# A helical minibinder against a DUF4363 family protein

The target was a DUF4363 family protein from Eubacteriales, or possibly one domain of it. The site lay along its largely hydrophobic N-terminal helix and a second helical stretch nearby.

Target sequence: MARTYIAAFLLLITLTGAFFAHRYTRSLSSSLAEEVPLWAEEARSGALDALESRYQRLSPLLSTFYVHSSIEEIGQVLEECQGCLEVEKDREYHQKARLLRYLLLRLPSSDDPTWENIL

Starting binder, 67 residues in two helices: SEYEAMFYGTILAIKTLKIAIELVEEAIAEGEGEEEKEAAEKKKLLLALKSQLEYYNYLKDNFEYNQ

The two are predicted to dock like this:
Amino acid sequence: MARTYIAAFLLLITLTGAFFAHRYTRSLSSSLAEEVPLWAEEARSGALDALESRYQRLSPLLSTFYVHSSIEEIGQVLEECQGCLEVEKDREYHQKARLLRYLLLRLPSSDDPTWENIL
Amino acid sequence: SEYEAMFYGTILAIKTLKIAIELVEEAIAEGEGEEEKEAAEKKKLLLALKSQLEYYNYLKDNFEYNQ
């Protein structure tokens, strides 16, 4: 009886830890999405460079919790955004920036199915 | 760092879950709480613990791959 209660308590602790780790990681993807400069003018002011720097620092953590192909796609679109700025294709930049923001907002929907199966 | 904190937390969670699994397995083997309802609850708890351990082992492997 006491052993069963102790084990249940330990399960609750590990579930709580996993829950907050996932919530924190989801908040990071949302925060990145909010930082996407949708217009070339904003991106040229340094906002895209700041986003790239933050994304590179967070990429190992995001890759731990999310499907790697989704993380790679975000990285690719981010590079395409930088390319659009270099060739001054502002309309194309806006379209790719909207895609980048969409991919970051949809990232939590690609949660590892193993986590959902466990809970 | 946040990455390192989550990695070490994962390792600690794995050790914690292994201990909890041993406790429940011992309780089952000793027939603790002999009622049918209590036996079913221990079996459900054991399955939940093993599922959670599988998740944390998967997460640990992801951390090591990214390093």
């Amino acid at each position: 009886m006491a052993r069963t209660y102790i084990a249940a308590f330990l399960l609750l602790i590990t579930l709580t830890g996993a829950f907050f780790a996932h919530r924190y990681t989801r908040s990071l993807s949302s925060s990145l999405a909010e930082e996407v400069p949708l217009w070339a003018e904003e991106a040229r002011s340094g906002a895209l460079d700041a986003l790239e720097s933050r994304y590179q620092r967070l990429s190992p953590l995001l890759s731990t919790f999310y499907v790697h192909s989704s993380i790679e796609e975000i990285g690719q679109v981010l590079e395409e955004c930088q390319g659009c700025l270099e060739v001054e294709k502002d309309r194309e930049y806006h379209q790719k920036a909207r895609l980048l923001r969409y991919l970051l907002l949809r990232l939590p929907s690609s949660d590892d199915p193993t986590w959902e199966n466990i809970l | 760092s946040e990455y390192e904190a989550m990695f070490y937390g994962t390792i600690l969670a794995i050790k914690t879950l292994k201990i909890a699994i041993e406790l429940v397995e011992e309780a089952i083997a000793e027939g603790e709480g002999e009622e049918e309802k209590e036996a079913a609850e221990k079996k459900k708890l054991l399955l939940a613990l093993k599922s959670q351990l599988e998740y944390y082992n998967y997460l640990k492997d992801n951390f090591e791959y990214n390093q």

None of these binders was made or assayed; all structures and binding effects were predicted.

At one end of the starting interface, binder Glu26 and Glu30 formed salt bridges with target Arg3. The middle covered target Ala7, Leu10, Leu11 and Thr14, and at the other end the binder's termini met target Tyr24 and the patch from Pro60 to His68. Each variant was compared with the parent sequence, meaning the best design at that point. All edits were on the binder.

## The rim and the target's N-terminal helix

The Glu2Trp and Ser51Leu variant was predicted to bind more weakly than the parent sequence and was dropped. Binder Glu2 had hydrogen-bonded to target Tyr24 and rested against it, while Ser51 only grazed target Ile118. Losing the hydrogen bond may have mattered, but the variant could not be placed reliably.

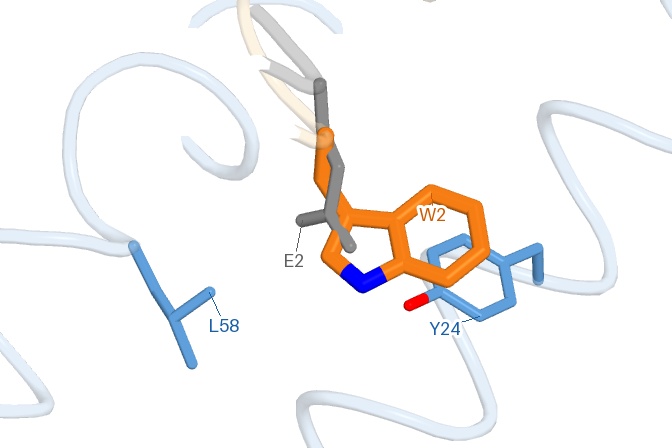
Glu2Trp near target Tyr24 and Leu58, with the old side chain gray, the new one orange and target residues blue. Throughout, dashed lines are the polar contacts of just the one model drawn; the text goes by what most predictions agree on, which may be fewer bonds.

With Ala27Ser and Ala48Phe, predicted affinity fell sharply, and neither was kept. Binder Ala27 had brushed target Arg3 and Thr4, and Ala48 target Leu11. No dependable complex emerged. A phenyl ring may not fit where a methyl did, though the serine could also have contributed.

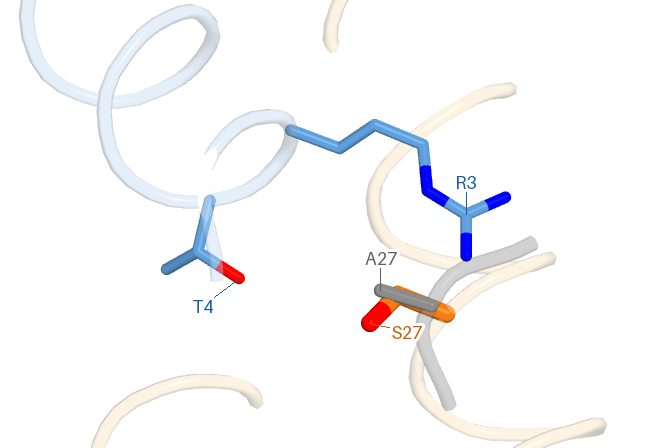
Ala27Ser, overlaid on the parent pose, near target Arg3 and Thr4.

For Leu17Arg with Ala20Lys, the computed verdict was strongly unfavorable, and the pair was discarded. Binder Leu17 had lain against target Thr14, and Ala20 against target Ala7 and Leu10. The binding mode became uncertain, plausibly because long, charged side chains are costly to bury on so nonpolar a surface.

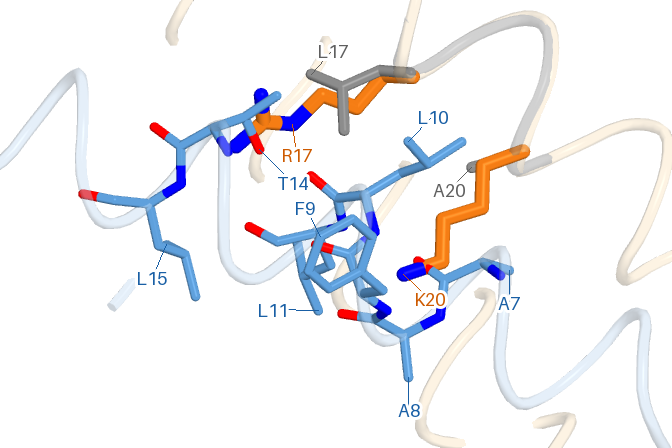
Leu17Arg and Ala20Lys, overlaid on the parent pose, facing target Ala7, Leu10, Leu11 and Thr14.

Modelling placed Glu32Lys level with the parent sequence, which stayed. This binder loop position made no lasting target contact with either charge, consistent with the lack of effect.

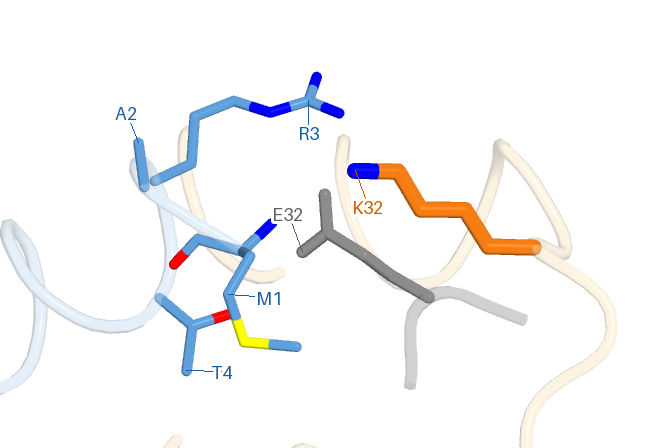
Glu32Lys with target Met1, Ala2, Arg3 and Thr4.

Tyr8Glu with Thr16Ile improved predicted binding, and both were carried forward. Binder position 8 had no steady target contact before or after, whereas Ile16 sat against target Leu10 and Thr14 as the threonine had. Isoleucine keeps the β-branch but replaces the hydroxyl with hydrocarbon, which probably suits that surface, although the edits were never separated.

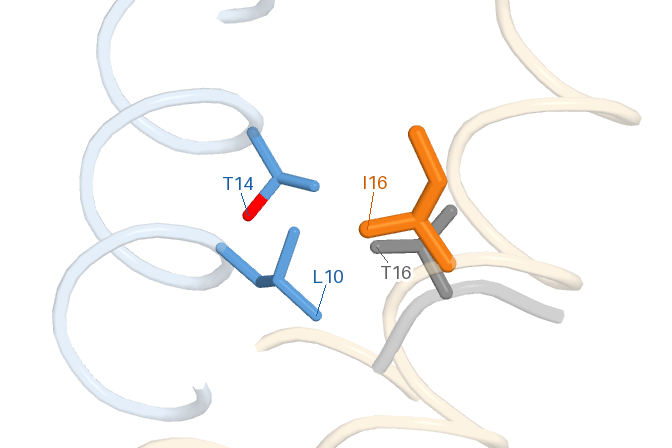
Thr16Ile against target Leu10 and Thr14.

## The patch around target Thr64 and Phe65

The predicted affinity of the Glu2Met and Leu59Trp variant came out behind, so it was set aside. Binder Met2 still touched target Tyr24 but lost the hydrogen bond. Trp59 kept the leucine's contact with target Phe65 and also reached target Ala18, Ala21, Thr64 and Trp115, while binder Tyr55 lost its hydrogen bond to target His22. The wider packing may not have repaid those polar losses.

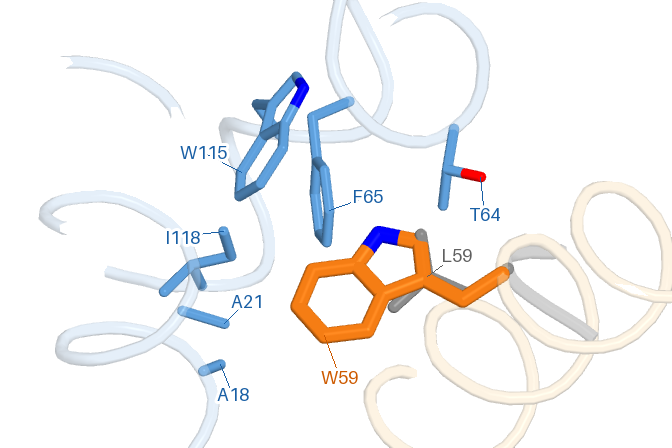
Leu59Trp among target Ala18, Ala21, Thr64, Phe65 and Trp115.

The Ala20Ser and Phe63Ser variant was modelled as binding on par with the parent sequence and was not adopted. Binder Ser20 held on to target Ala7 but not Leu10. Ser63 traded ring packing against target Leu61, Thr64 and Phe65 for a hydrogen bond to Thr64, and binder Asn66 lost its own bond to that threonine. The new bond perhaps offered some compensation.

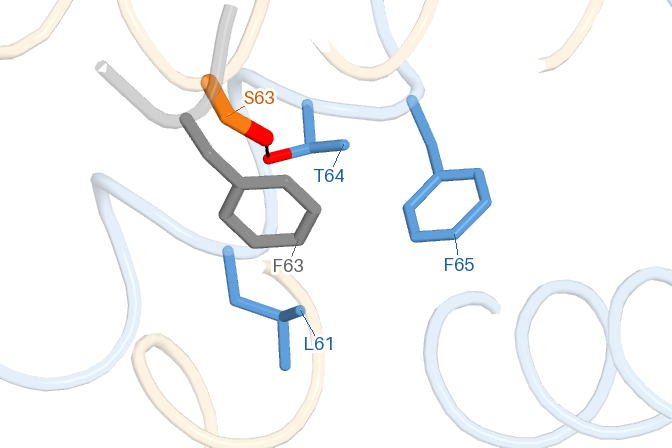
Phe63Ser beside target Leu61, Thr64 and Phe65.

## The central face and its flanks

With Leu17Ser and Glu38Phe, computed affinity dropped steeply, and both were rejected. Binder Leu17 had covered target Thr14, while Glu38 scarcely reached target Met1. There was no trustworthy model to inspect, but this second loss with a polar residue at 17 suggested that the leucine mattered.

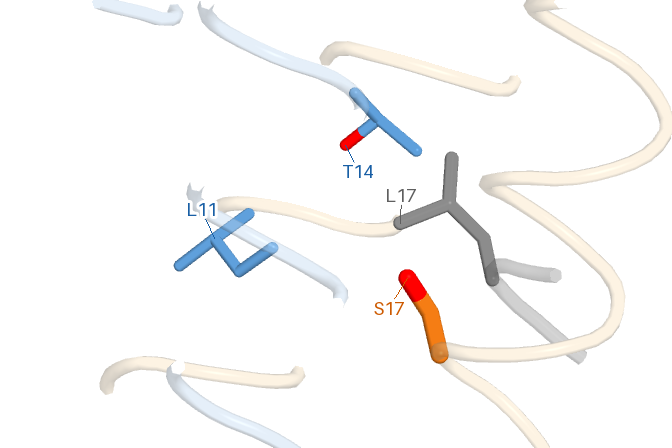
Leu17Ser, overlaid on the parent pose, near target Leu11 and Thr14.

For Leu45Tyr with Asn62Leu, the prediction was strongly unfavorable, and the parent sequence stood. Binder Leu45 had nestled against target Thr4 and Ala8, and Asn62 had hydrogen-bonded to the backbone of target Thr64. The variant found no convincing placement. Tyrosine may have been too bulky so close to the target helix, and a leucine side chain cannot make that hydrogen bond.

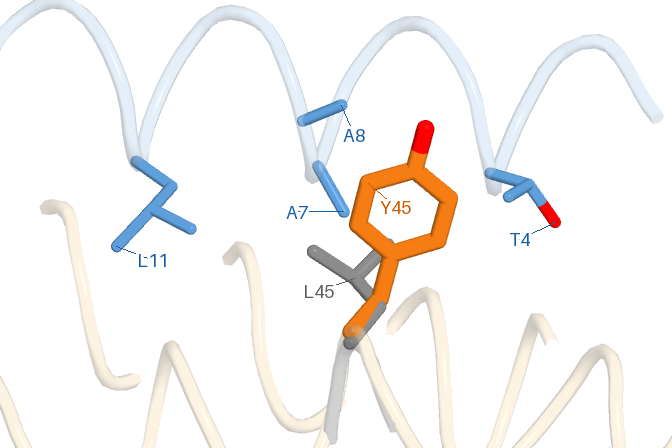
Leu45Tyr, overlaid on the parent pose, by target Thr4, Ala7, Ala8 and Leu11.

The calculation put Ala20Leu far below the parent sequence, and it was discarded. The binder's methyl had fitted against target Ala7 and Leu10, and with leucine the complex was no longer well defined. Since this lone edit stayed hydrophobic, and serine had been tolerated, size was the likely problem.

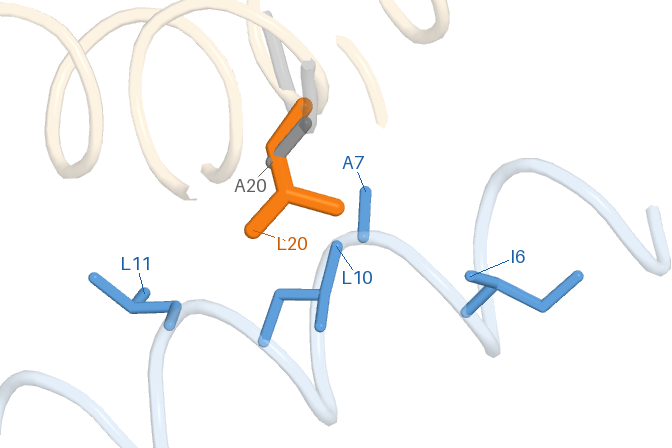
Ala20Leu, overlaid on the parent pose, among target Ile6, Ala7, Leu10 and Leu11.

Lys42Thr with Ser51Met held predicted binding steady and was not retained. Old and new side chains alike only skimmed the target, position 42 at target Thr4 and position 51 at target Ile118, so little seemed at stake.

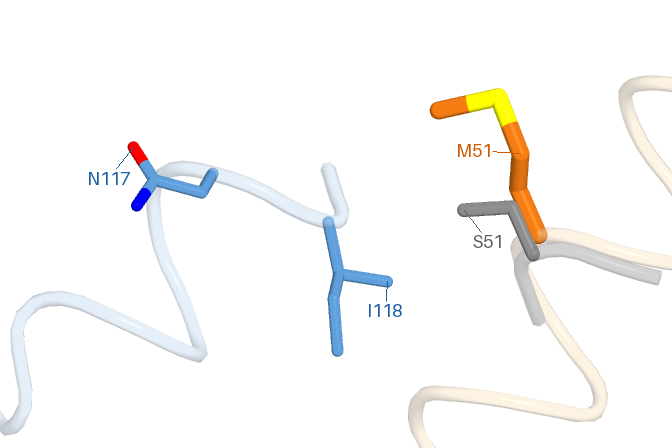
Ser51Met near target Asn117 and Ile118.

## From target Leu11 to Pro60 and Thr64

The computed affinity of the Leu49Ser and Asn62Gln variant came out ahead, making it the parent sequence. Binder Ser49 gave up most of the leucine's contact with target Leu11, and Gln62 stayed against target Thr64 without the backbone hydrogen bond. Those local losses do not explain a gain. The binder may have settled differently, since its Ile19, Glu26 and Tyr55 gained packing against target Leu10, Arg3 and Thr114, respectively.

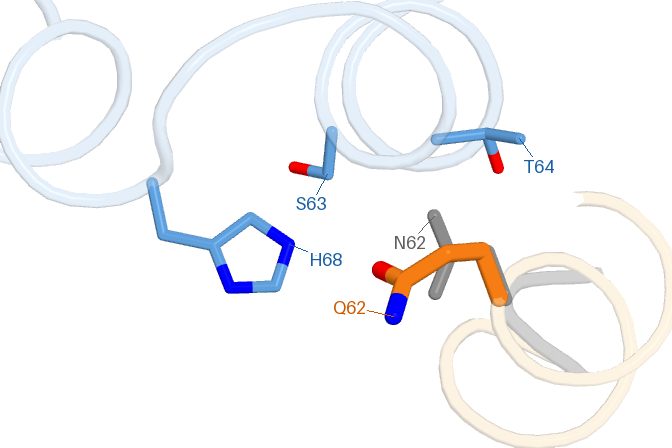
Asn62Gln beside target Ser63, Thr64 and His68.

The Tyr3Phe variant was predicted to bind more strongly than the parent sequence and was carried forward. Both rings lay against target Pro60 and Leu61. Only the hydroxyl differed, so this nonpolar patch probably preferred a ring with no polar group to desolvate.

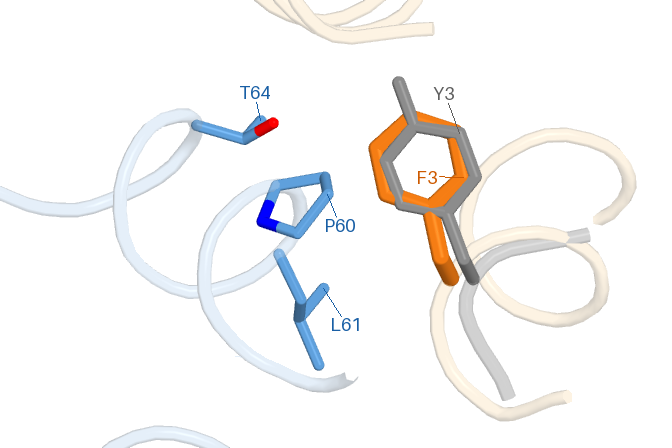
Tyr3Phe with target Pro60, Leu61 and Thr64.

With Gln52Thr, expected affinity matched that of the parent sequence, and glutamine stayed. The shorter threonine still reached target Leu11 and Leu15, and binder Tyr56 added packing against target Ala18. Either side chain apparently covered the two leucines adequately.

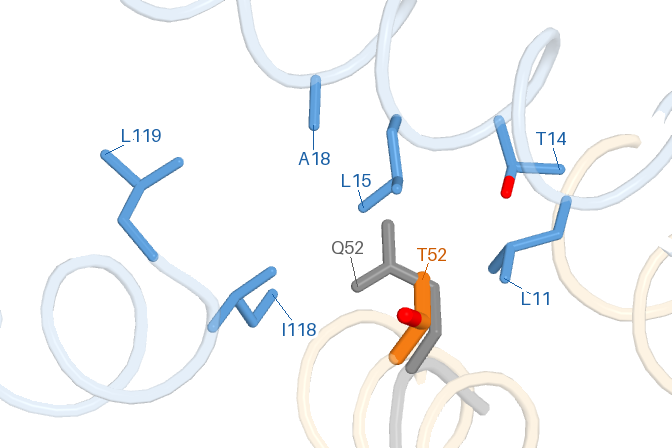
Gln52Thr near target Leu11, Thr14, Leu15 and Ala18.

For Phe3Gln with Ser49Glu, the modelled verdict was unfavorable, and neither was kept. Binder Gln3 retained target Pro60 but lost Leu61, while Glu49 brought a charged side chain against target Leu11. Binder Ile19 and Leu45 also lost contacts with the target's N-terminal helix. Either edit could have been a poor match for its hydrophobic neighbors.

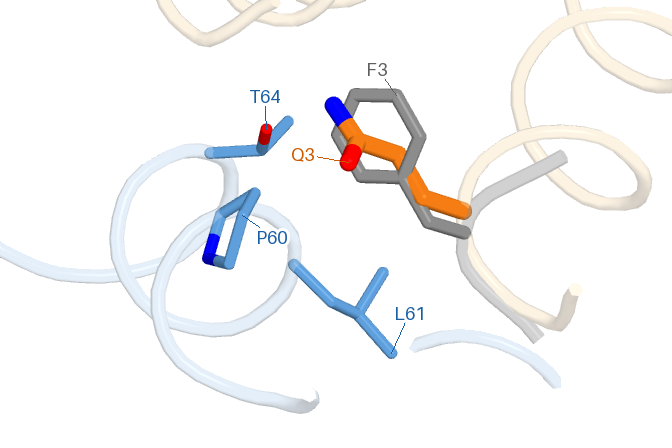
Phe3Gln with target Pro60, Leu61 and Thr64.

## The two ends of the site

Modelling ranked Tyr65Leu level with the parent sequence, which was retained. Binder Tyr65 had leaned on target His68, whereas leucine made no persistent contact, suggesting that this edge interaction contributed little.

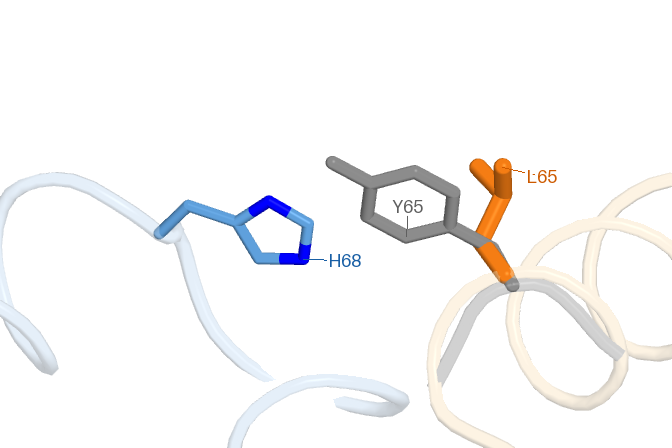
Tyr65Leu near target His68.

Leu45Val left predicted binding about the same and was not taken up. The binder's valine kept target Ala7 and Ala8 but let go of Thr4, which binder Lys42 picked up. A smaller aliphatic group thus seemed acceptable where tyrosine may have been too large.

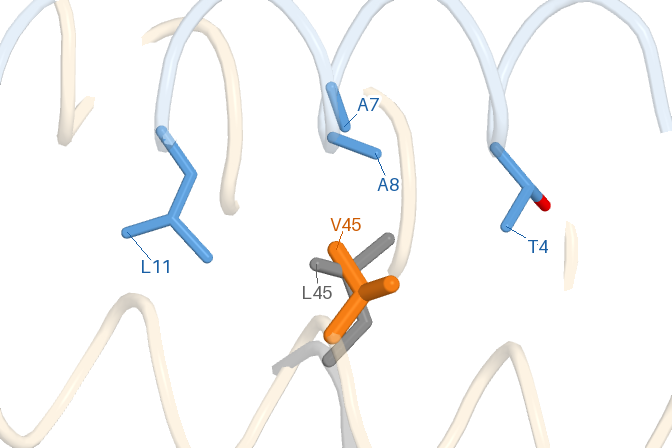
Leu45Val by target Thr4, Ala7, Ala8 and Leu11.

The predicted affinity of Phe63Gln fell behind, so phenylalanine stayed. Binder Gln63 touched target Thr64 but no longer Leu61 or Phe65, and binder Tyr55 lost its hydrogen bond to target His22. Lost ring packing was a likely cause. Serine had been tolerated here, but it had hydrogen-bonded to target Thr64 and had come with a second edit.

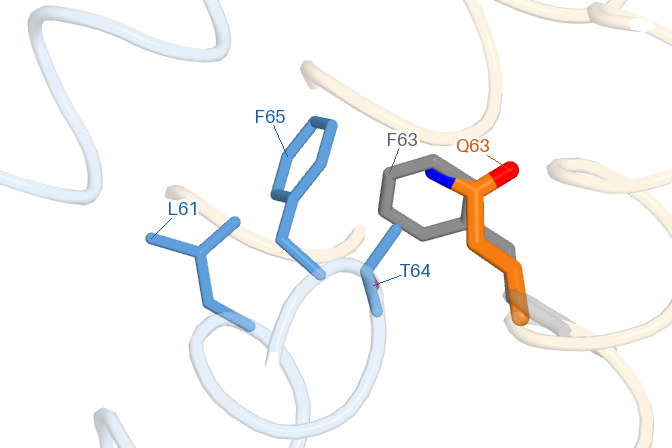
Phe63Gln beside target Leu61, Thr64 and Phe65.

The Glu2Asp and Tyr65Phe variant was computed to bind on par with the parent sequence and was not adopted. Binder Asp2 preserved both the hydrogen bond and the packing with target Tyr24, and binder Phe65 still met target His68, as might be expected of conservative edits.

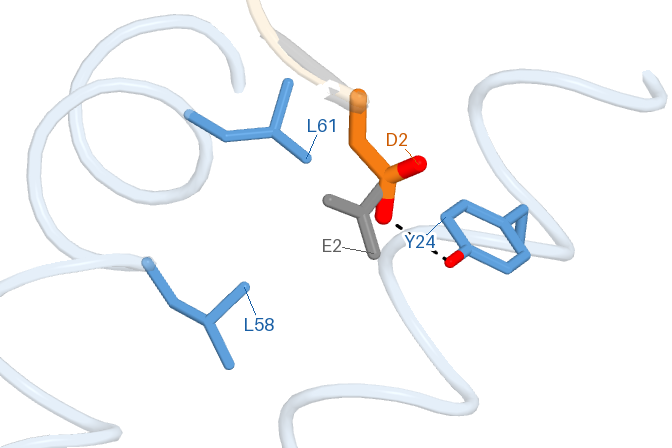
Glu2Asp near target Tyr24, Leu58 and Leu61.

## The interface as a whole

The best design carried Tyr3Phe, Tyr8Glu, Thr16Ile, Leu49Ser and Asn62Gln, and its predicted binding was far better than that of the starting binder.

Final sequence: SEFEAMFEGTILAIKILKIAIELVEEAIAEGEGEEEKEAAEKKKLLLASKSQLEYYNYLKDQFEYNQ

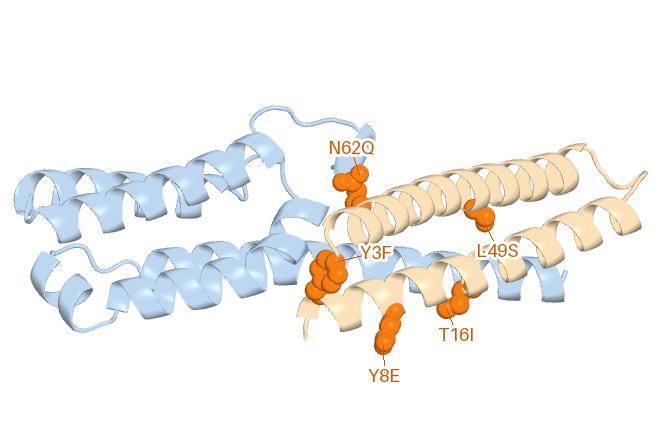
The final complex, with the target pale blue, the binder pale orange and side chains that differ from the start as orange spheres.

Along the target's N-terminal helix, the predictions favored a close-fitting nonpolar face: binder Ile16 and Leu17 over target Thr14, a small residue at 20, and leucine or valine at 45. Around target Pro60, Leu61 and Phe65, they favored phenylalanine at binder position 3, and at 63 preferred it to glutamine. Polar contacts framed this core, with an acidic residue at binder position 2 bonding to target Tyr24. Binder Glu26, Glu30, Tyr55 and Tyr56 supplied further salt bridges and hydrogen bonds, though no edit probed them. Binder positions 32, 42, 52 and 65 tolerated the changes tried.

The clearest thing to avoid was bulk at binder position 20. Less certainly, because they came in pairs, the predictions also disfavored polar or charged residues at 17, glutamine at 3, nonpolar residues at 2, and large aromatics at 45, 48 and 59.